The target is a lysozyme inhibitor LprI family protein from Photobacterium, possibly a single domain of it.

Target sequence: MTSTDHLTQTEMNQMASDSYNRSLSKMNEIYSQLMNKLDNDQTEAYGSAQSKWIEYIEAHARSVANMYKGGSIYPLIYYSELETLVFERTARLQSELDELENIGLP

Starting antibody Fv, with VH and VL each numbered sequentially: VH: QVQLVQSGAEVKKPGSSVKVSCKASGGSSSIPALSWVRQAPGQGLEWMGGILPIYDFANYAQKFQGRVTITADESTSTAYMELSSLRSEDTAVYYCARGDLSLSTHFPSLFYNFDIWGQGTTVTVSS VL: QSALTQPASVSASPGQSITISCTGTSSDVGYAYPVSWYQQHPGKAPKLLIFDTDERPSGVSHRFSGSKSGNTASLTISGLQAEDEADYYCASYAGSLRSVFGTGTKVTVL

All structures and binding effects described here are predicted by computation, and none has been measured.

The first mutant carries VH p.Leu110Ile, and its predicted binding goes up. In CDR-H3, leucine and isoleucine alike only graze target Met12, while distant VH Ser28 gains a hydrogen bond to the backbone of target Asp5. The local contacts do not explain the gain, although branching nearer the backbone may help shape the loop. This mutant becomes the template for further replacements.

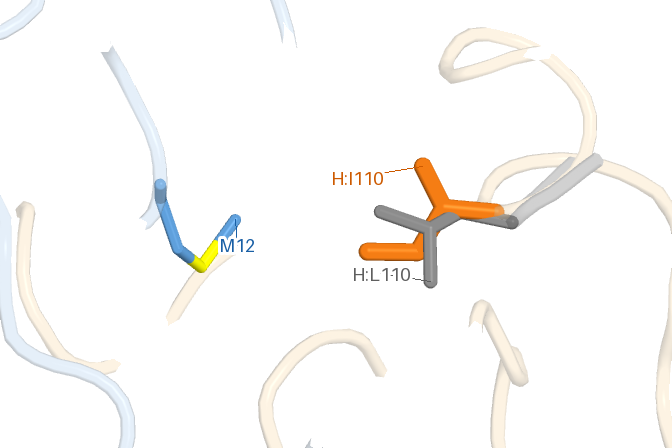
VH p.Leu110Ile beside target Met12, with the old side chain in gray, the new one in orange and target residues in blue. Each close-up shows one of several predicted models, with close polar atoms joined by dashes; a bond that most other predictions lack is treated as absent in the text.

Introducing VL p.Val29Tyr is predicted to leave binding essentially intact. Valine in CDR-L1 rests against target Glu88, whereas the longer tyrosine lies against target Arg92 and hydrogen-bonds to it. One contact appears to offset the other, and the template is unchanged.

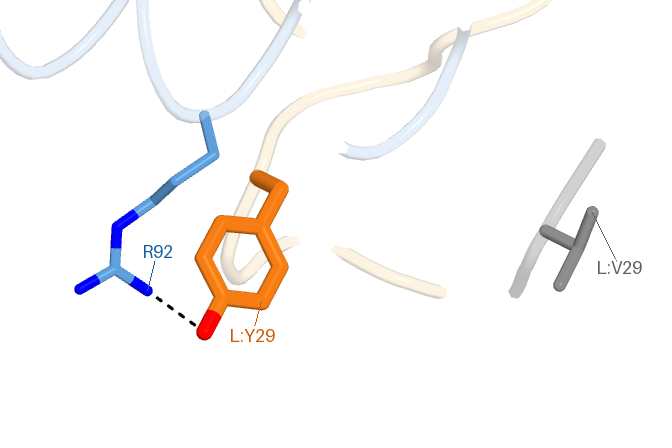
VL p.Val29Tyr and target Arg92, with the old binder superimposed on the new pose.

The computed effect of VH p.Ser102Tyr is a large loss in affinity. Serine in CDR-H3 makes only marginal contact with target Thr4, and the tyrosine mutant cannot be placed reliably on the target. A bulky ring may not fit beside the target's N-terminal segment, but this remains a conjecture without a dependable structure. Serine is retained.

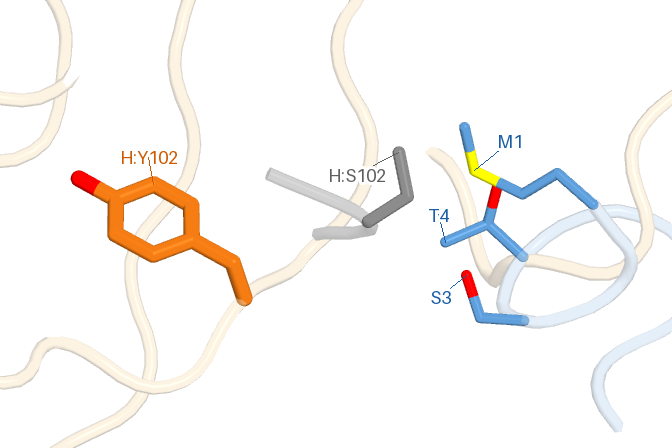
VH p.Ser102Tyr near target Met1, Ser3 and Thr4, with the mutant superimposed on the earlier design's pose.

The binder is next altered by VH p.Pro108Ser and VL p.Ser99Ala, and its modelled grip on the target tightens. VH Pro108 in CDR-H3 sits against target Glu83, which the serine only brushes. VL position 99 in CDR-L3 has no persistent contact in either form. Elsewhere, VH Ser28 gains a hydrogen bond to target Asp5, and VL Leu97 leaves target Leu76. Serine may relax the loop and better suit an acidic neighbor, but neither replacement is tested alone. Both enter the template.

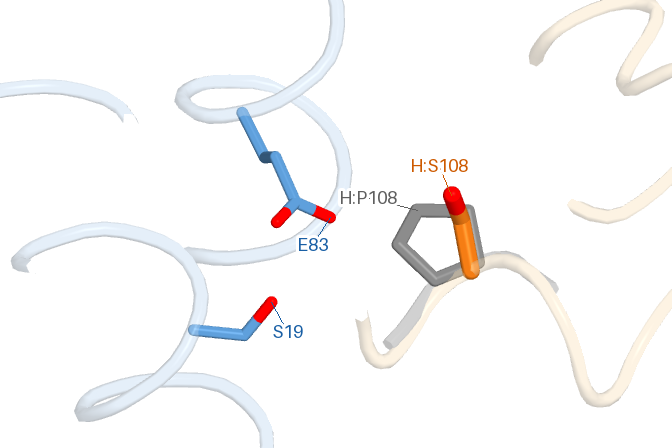
VH p.Pro108Ser with target Ser19 and Glu83.

For the mutant combining VH p.Tyr55Asn and VL p.Tyr93Phe, binding is expected to be far weaker than the template's. VH Tyr55 in CDR-H2 packs against target Gln9, Met12, Ser72, Ile73 and Leu76, and hydrogen-bonds to target Asn13 and the Gln9 backbone. Asparagine manages only a hydrogen bond to Gln9 and contact with Ile73, and neighboring VH Ile54 loses its backbone bond to Gln9. In CDR-L3, VL Phe93 settles on target Thr84, which the tyrosine only skims. Removal of the VH ring is the likelier cause, and the pair is discarded.

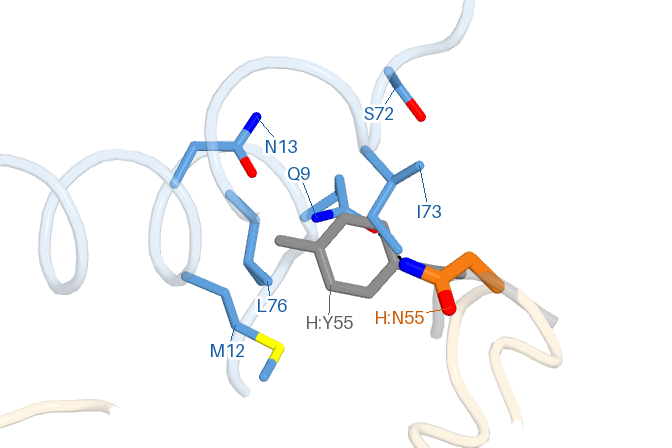
VH p.Tyr55Asn among target Gln9, Met12, Asn13, Ser72, Ile73 and Leu76.

Adding VH p.Pro32Trp and VH p.Tyr55Asn to the binder should make binding weaker. VH Pro32 in CDR-H1 nestles against target Leu7 and Met12, but the much larger tryptophan finds no lasting contact. VH Asn55 hydrogen-bonds to target Gln9 without reproducing the ring's packing, and VH Ile54 disengages from Gln9. Both replacements remove nonpolar contact around target Met12, so either could contribute. The contacts do not show why the drop is smaller than in the preceding mutant. The template stands.

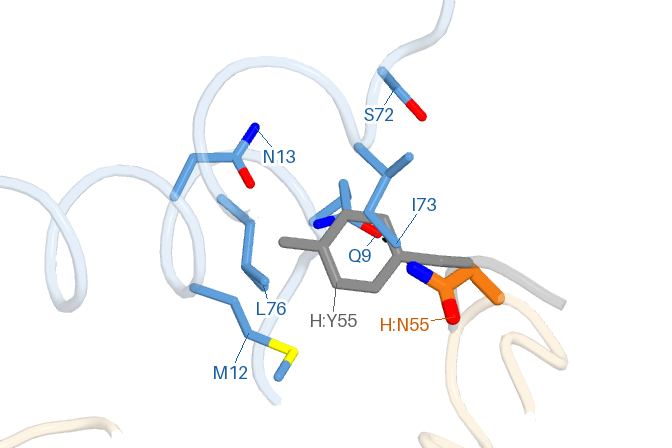
VH p.Tyr55Asn in this mutant, with target Gln9, Met12, Asn13, Ser72, Ile73 and Leu76.

With VH p.Ser28Lys, predicted binding stays about level. Serine in CDR-H1 touches and hydrogen-bonds to target Asp5. Lysine lies along target Asp5 and His6, with no salt bridge evident despite its positive charge. The serine hydrogen bond thus seems replaceable, and the lysine is not adopted.

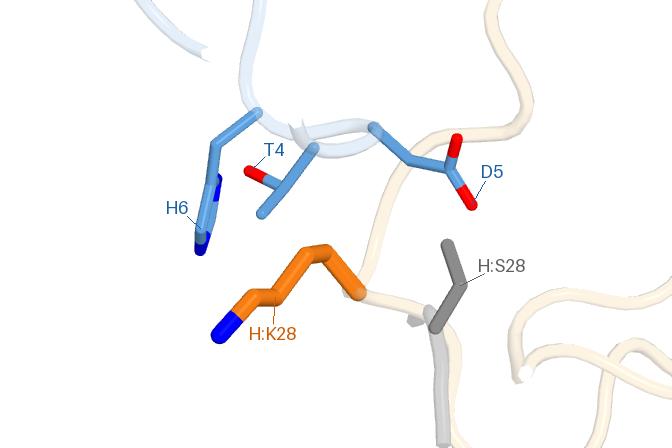
VH p.Ser28Lys with target Thr4, Asp5 and His6.

Introducing VL p.Pro34Asp is predicted to lower binding. Proline in CDR-L1 presses against target Phe87, whereas aspartate makes no stable contact. Adjacent VL Tyr33 also loses its hydrogen bond to the backbone of target Thr84, and VH Ser28 its bond to target Asp5. A carboxylate is a poor partner for an aromatic face, and proline may additionally hold the loop in position. The template keeps proline.

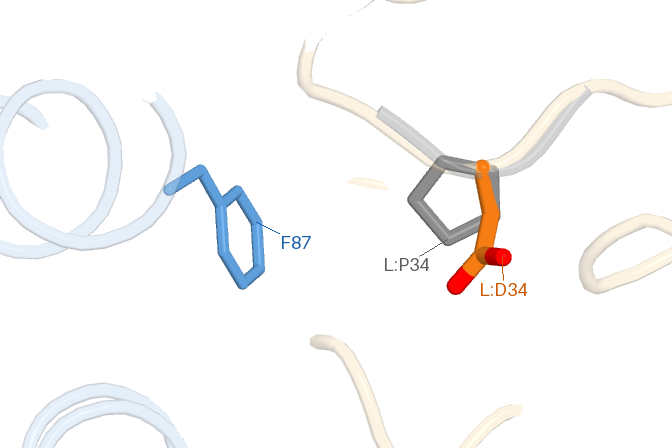
VL p.Pro34Asp beside target Phe87.

The computed result of VH p.Leu52Phe with VH p.Tyr55Pro is a large loss in affinity. In CDR-H2, VH Phe52 preserves the leucine's contact with target Leu76 and extends to target Met12. VH Pro55, however, touches only target Ile73 and forms none of the tyrosine's hydrogen bonds, while VH Ile54 loses hold of target Thr8 and Gln9. As with asparagine, a short side chain at position 55 probably leaves the site underfilled. The effect of the phenylalanine cannot be separated, and neither replacement is kept.

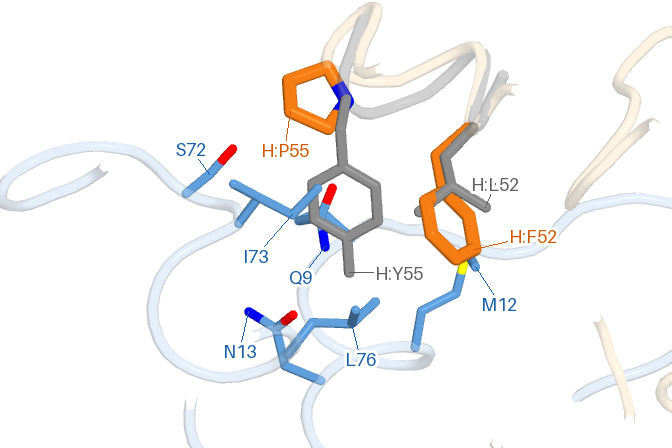
VH p.Tyr55Pro and VH p.Leu52Phe with target Gln9, Met12, Asn13, Ser72, Ile73 and Leu76.

The binder is then altered by VH p.Ser28Val and VH p.Thr105Ile, and its modelled grip remains much as it was. VH Val28 gives up contact with target Asp5, while VH Ser29 gains a hydrogen bond to target His6. In CDR-H3, VH Ile105 keeps the threonine's hydrogen bond to target Arg22, which uses the binder's backbone and so needs no hydroxyl. VL Tyr33 switches its hydrogen bonding from target Thr84 to Glu88. These exchanges appear to balance, and the template is unchanged.

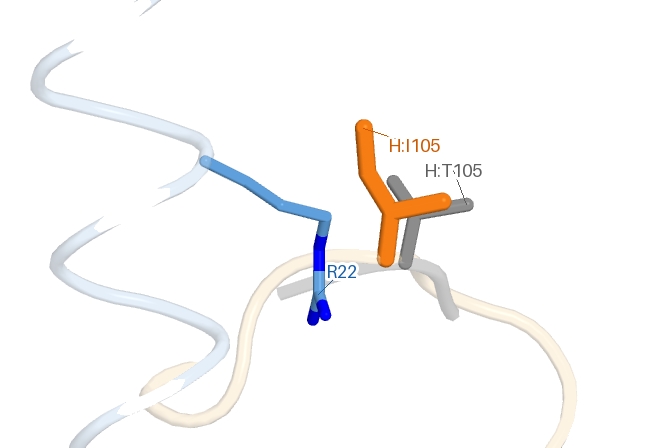
VH p.Thr105Ile beside target Arg22.

For the mutant combining VH p.Ile110Leu and VH p.Tyr112Gln, binding is expected to be weaker than the template's. The restored leucine grazes target Met12 just as isoleucine does, and VH position 112 stays clear of the target. Nearby VH Phe107 loses contact with target Met15, which suggests an indirect effect on CDR-H3. The result agrees with the earlier preference for isoleucine over leucine, although the glutamine may contribute. Both are dropped.

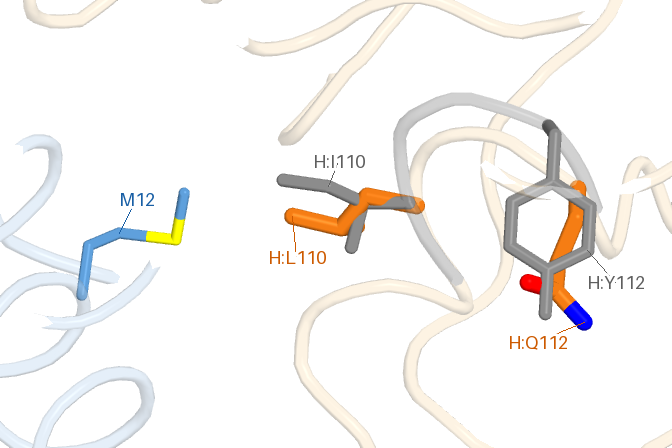
VH p.Ile110Leu and VH p.Tyr112Gln with target Met12.

Adding VH p.Ile110Pro to the binder should make binding much weaker. The light contact with target Met12 disappears, and surrounding contacts rearrange. VH Leu101 moves from target Met15 to Met12, VH Phe107 gains contact with target Glu83 and Phe87, and VH His106 and Leu52 lose target Phe87 and Leu76, respectively. Proline restricts the backbone and lacks an amide hydrogen, so it probably distorts CDR-H3. Isoleucine stays in the template.

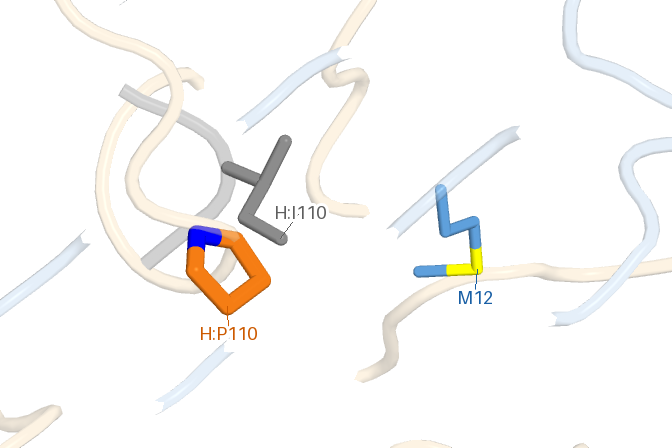
VH p.Ile110Pro near target Met12.

With VH p.Ser28Asn and VH p.Ile110Met, predicted binding goes up. VH Asn28 still rests on target Asp5, though without the serine's hydrogen bond. VH Met110 packs against target Met12, which isoleucine only approaches, and VH Phe107 gains a backbone hydrogen bond to target Glu83. The reach of the flexible, nonpolar methionine is a plausible explanation, but it is not tested apart from the asparagine. The pair forms the new template.

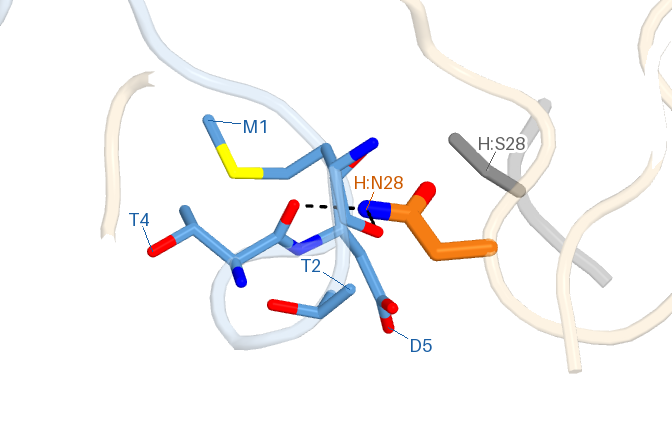
VH p.Ser28Asn with target Met1, Thr2, Thr4 and Asp5.

Introducing VH p.Asp100Leu and VL p.Val29Tyr is predicted to lower binding. VH position 100 in CDR-H3 has no sustained target contact with either side chain. VL Val29 now rests on target Thr84, and tyrosine loses this contact without finding target Arg92 as before. VH Ser30 also loses its hydrogen bond to the backbone of target Asp5. Since the tyrosine alone was neutral in an earlier template, the aspartate may support the loop, though the changed background leaves this uncertain. Neither replacement is retained.

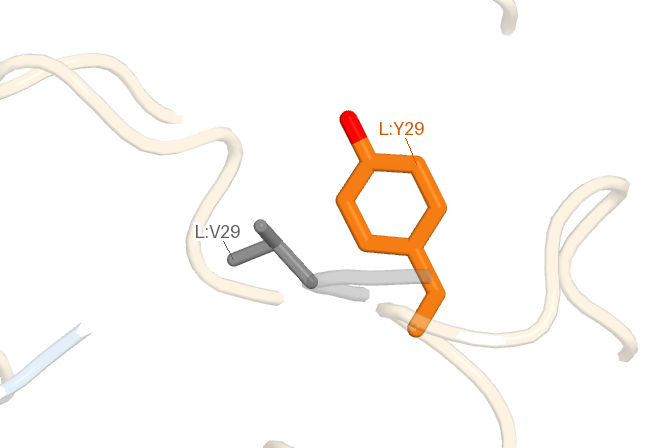
VL p.Val29Tyr with the old binder superimposed on the new pose and no target residue near enough to draw.

The best design overall differs from the start by VH p.Ser28Asn, VH p.Pro108Ser, VH p.Leu110Met and VL p.Ser99Ala. It is predicted to bind far better than the starting Fv, through a confidently modelled interface.

Final sequence: VH: QVQLVQSGAEVKKPGSSVKVSCKASGGNSSIPALSWVRQAPGQGLEWMGGILPIYDFANYAQKFQGRVTITADESTSTAYMELSSLRSEDTAVYYCARGDLSLSTHFSSMFYNFDIWGQGTTVTVSS VL: QSALTQPASVSASPGQSITISCTGTSSDVGYAYPVSWYQQHPGKAPKLLIFDTDERPSGVSHRFSGSKSGNTASLTISGLQAEDEADYYCASYAGSLRAVFGTGTKVTVL

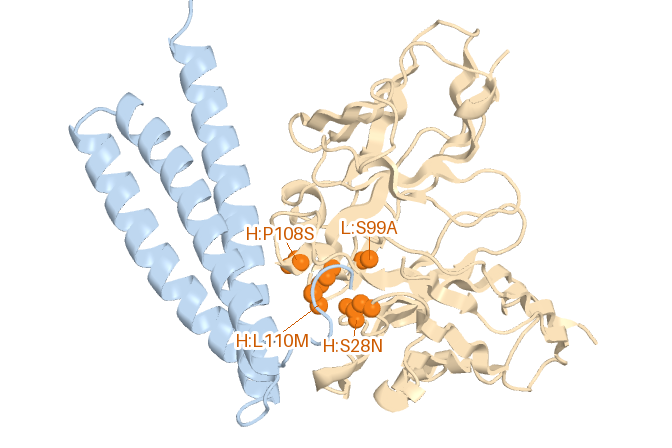
The final complex, with the target in pale blue, the binder in pale orange and side chains that differ from the start as orange spheres.

The predictions favor nonpolar coverage of the helical surface around target Met12, Met15, Ile73 and Leu76. VH Tyr55 supplies a large ring with hydrogen-bonding capacity, and VH Phe107 adds aromatic packing and backbone bonds to target Ser19 and Glu83. VH Pro32, Leu52, Ile54, Phe57 and Leu101 complete this patch. At VH position 110, isoleucine is preferred to leucine, and methionine reaches target Met12 in the best design.

Around target Glu83, Thr84 and Phe87, the favored arrangement has a small polar residue at VH position 108, where serine hydrogen-bonds to Glu83 in the final model, together with VL Tyr33 and the compact, nonpolar VL Pro34. VH position 28 appears tolerant of varied side chains, as may be VH position 105, which binds through its backbone in the models.

The predictions argue against short side chains at VH position 55, a bulky ring at VH position 102, proline at VH position 110 and an acid at VL position 34. They also suggest caution with VH Asp100 and Tyr112, which may support CDR-H3 without touching the target.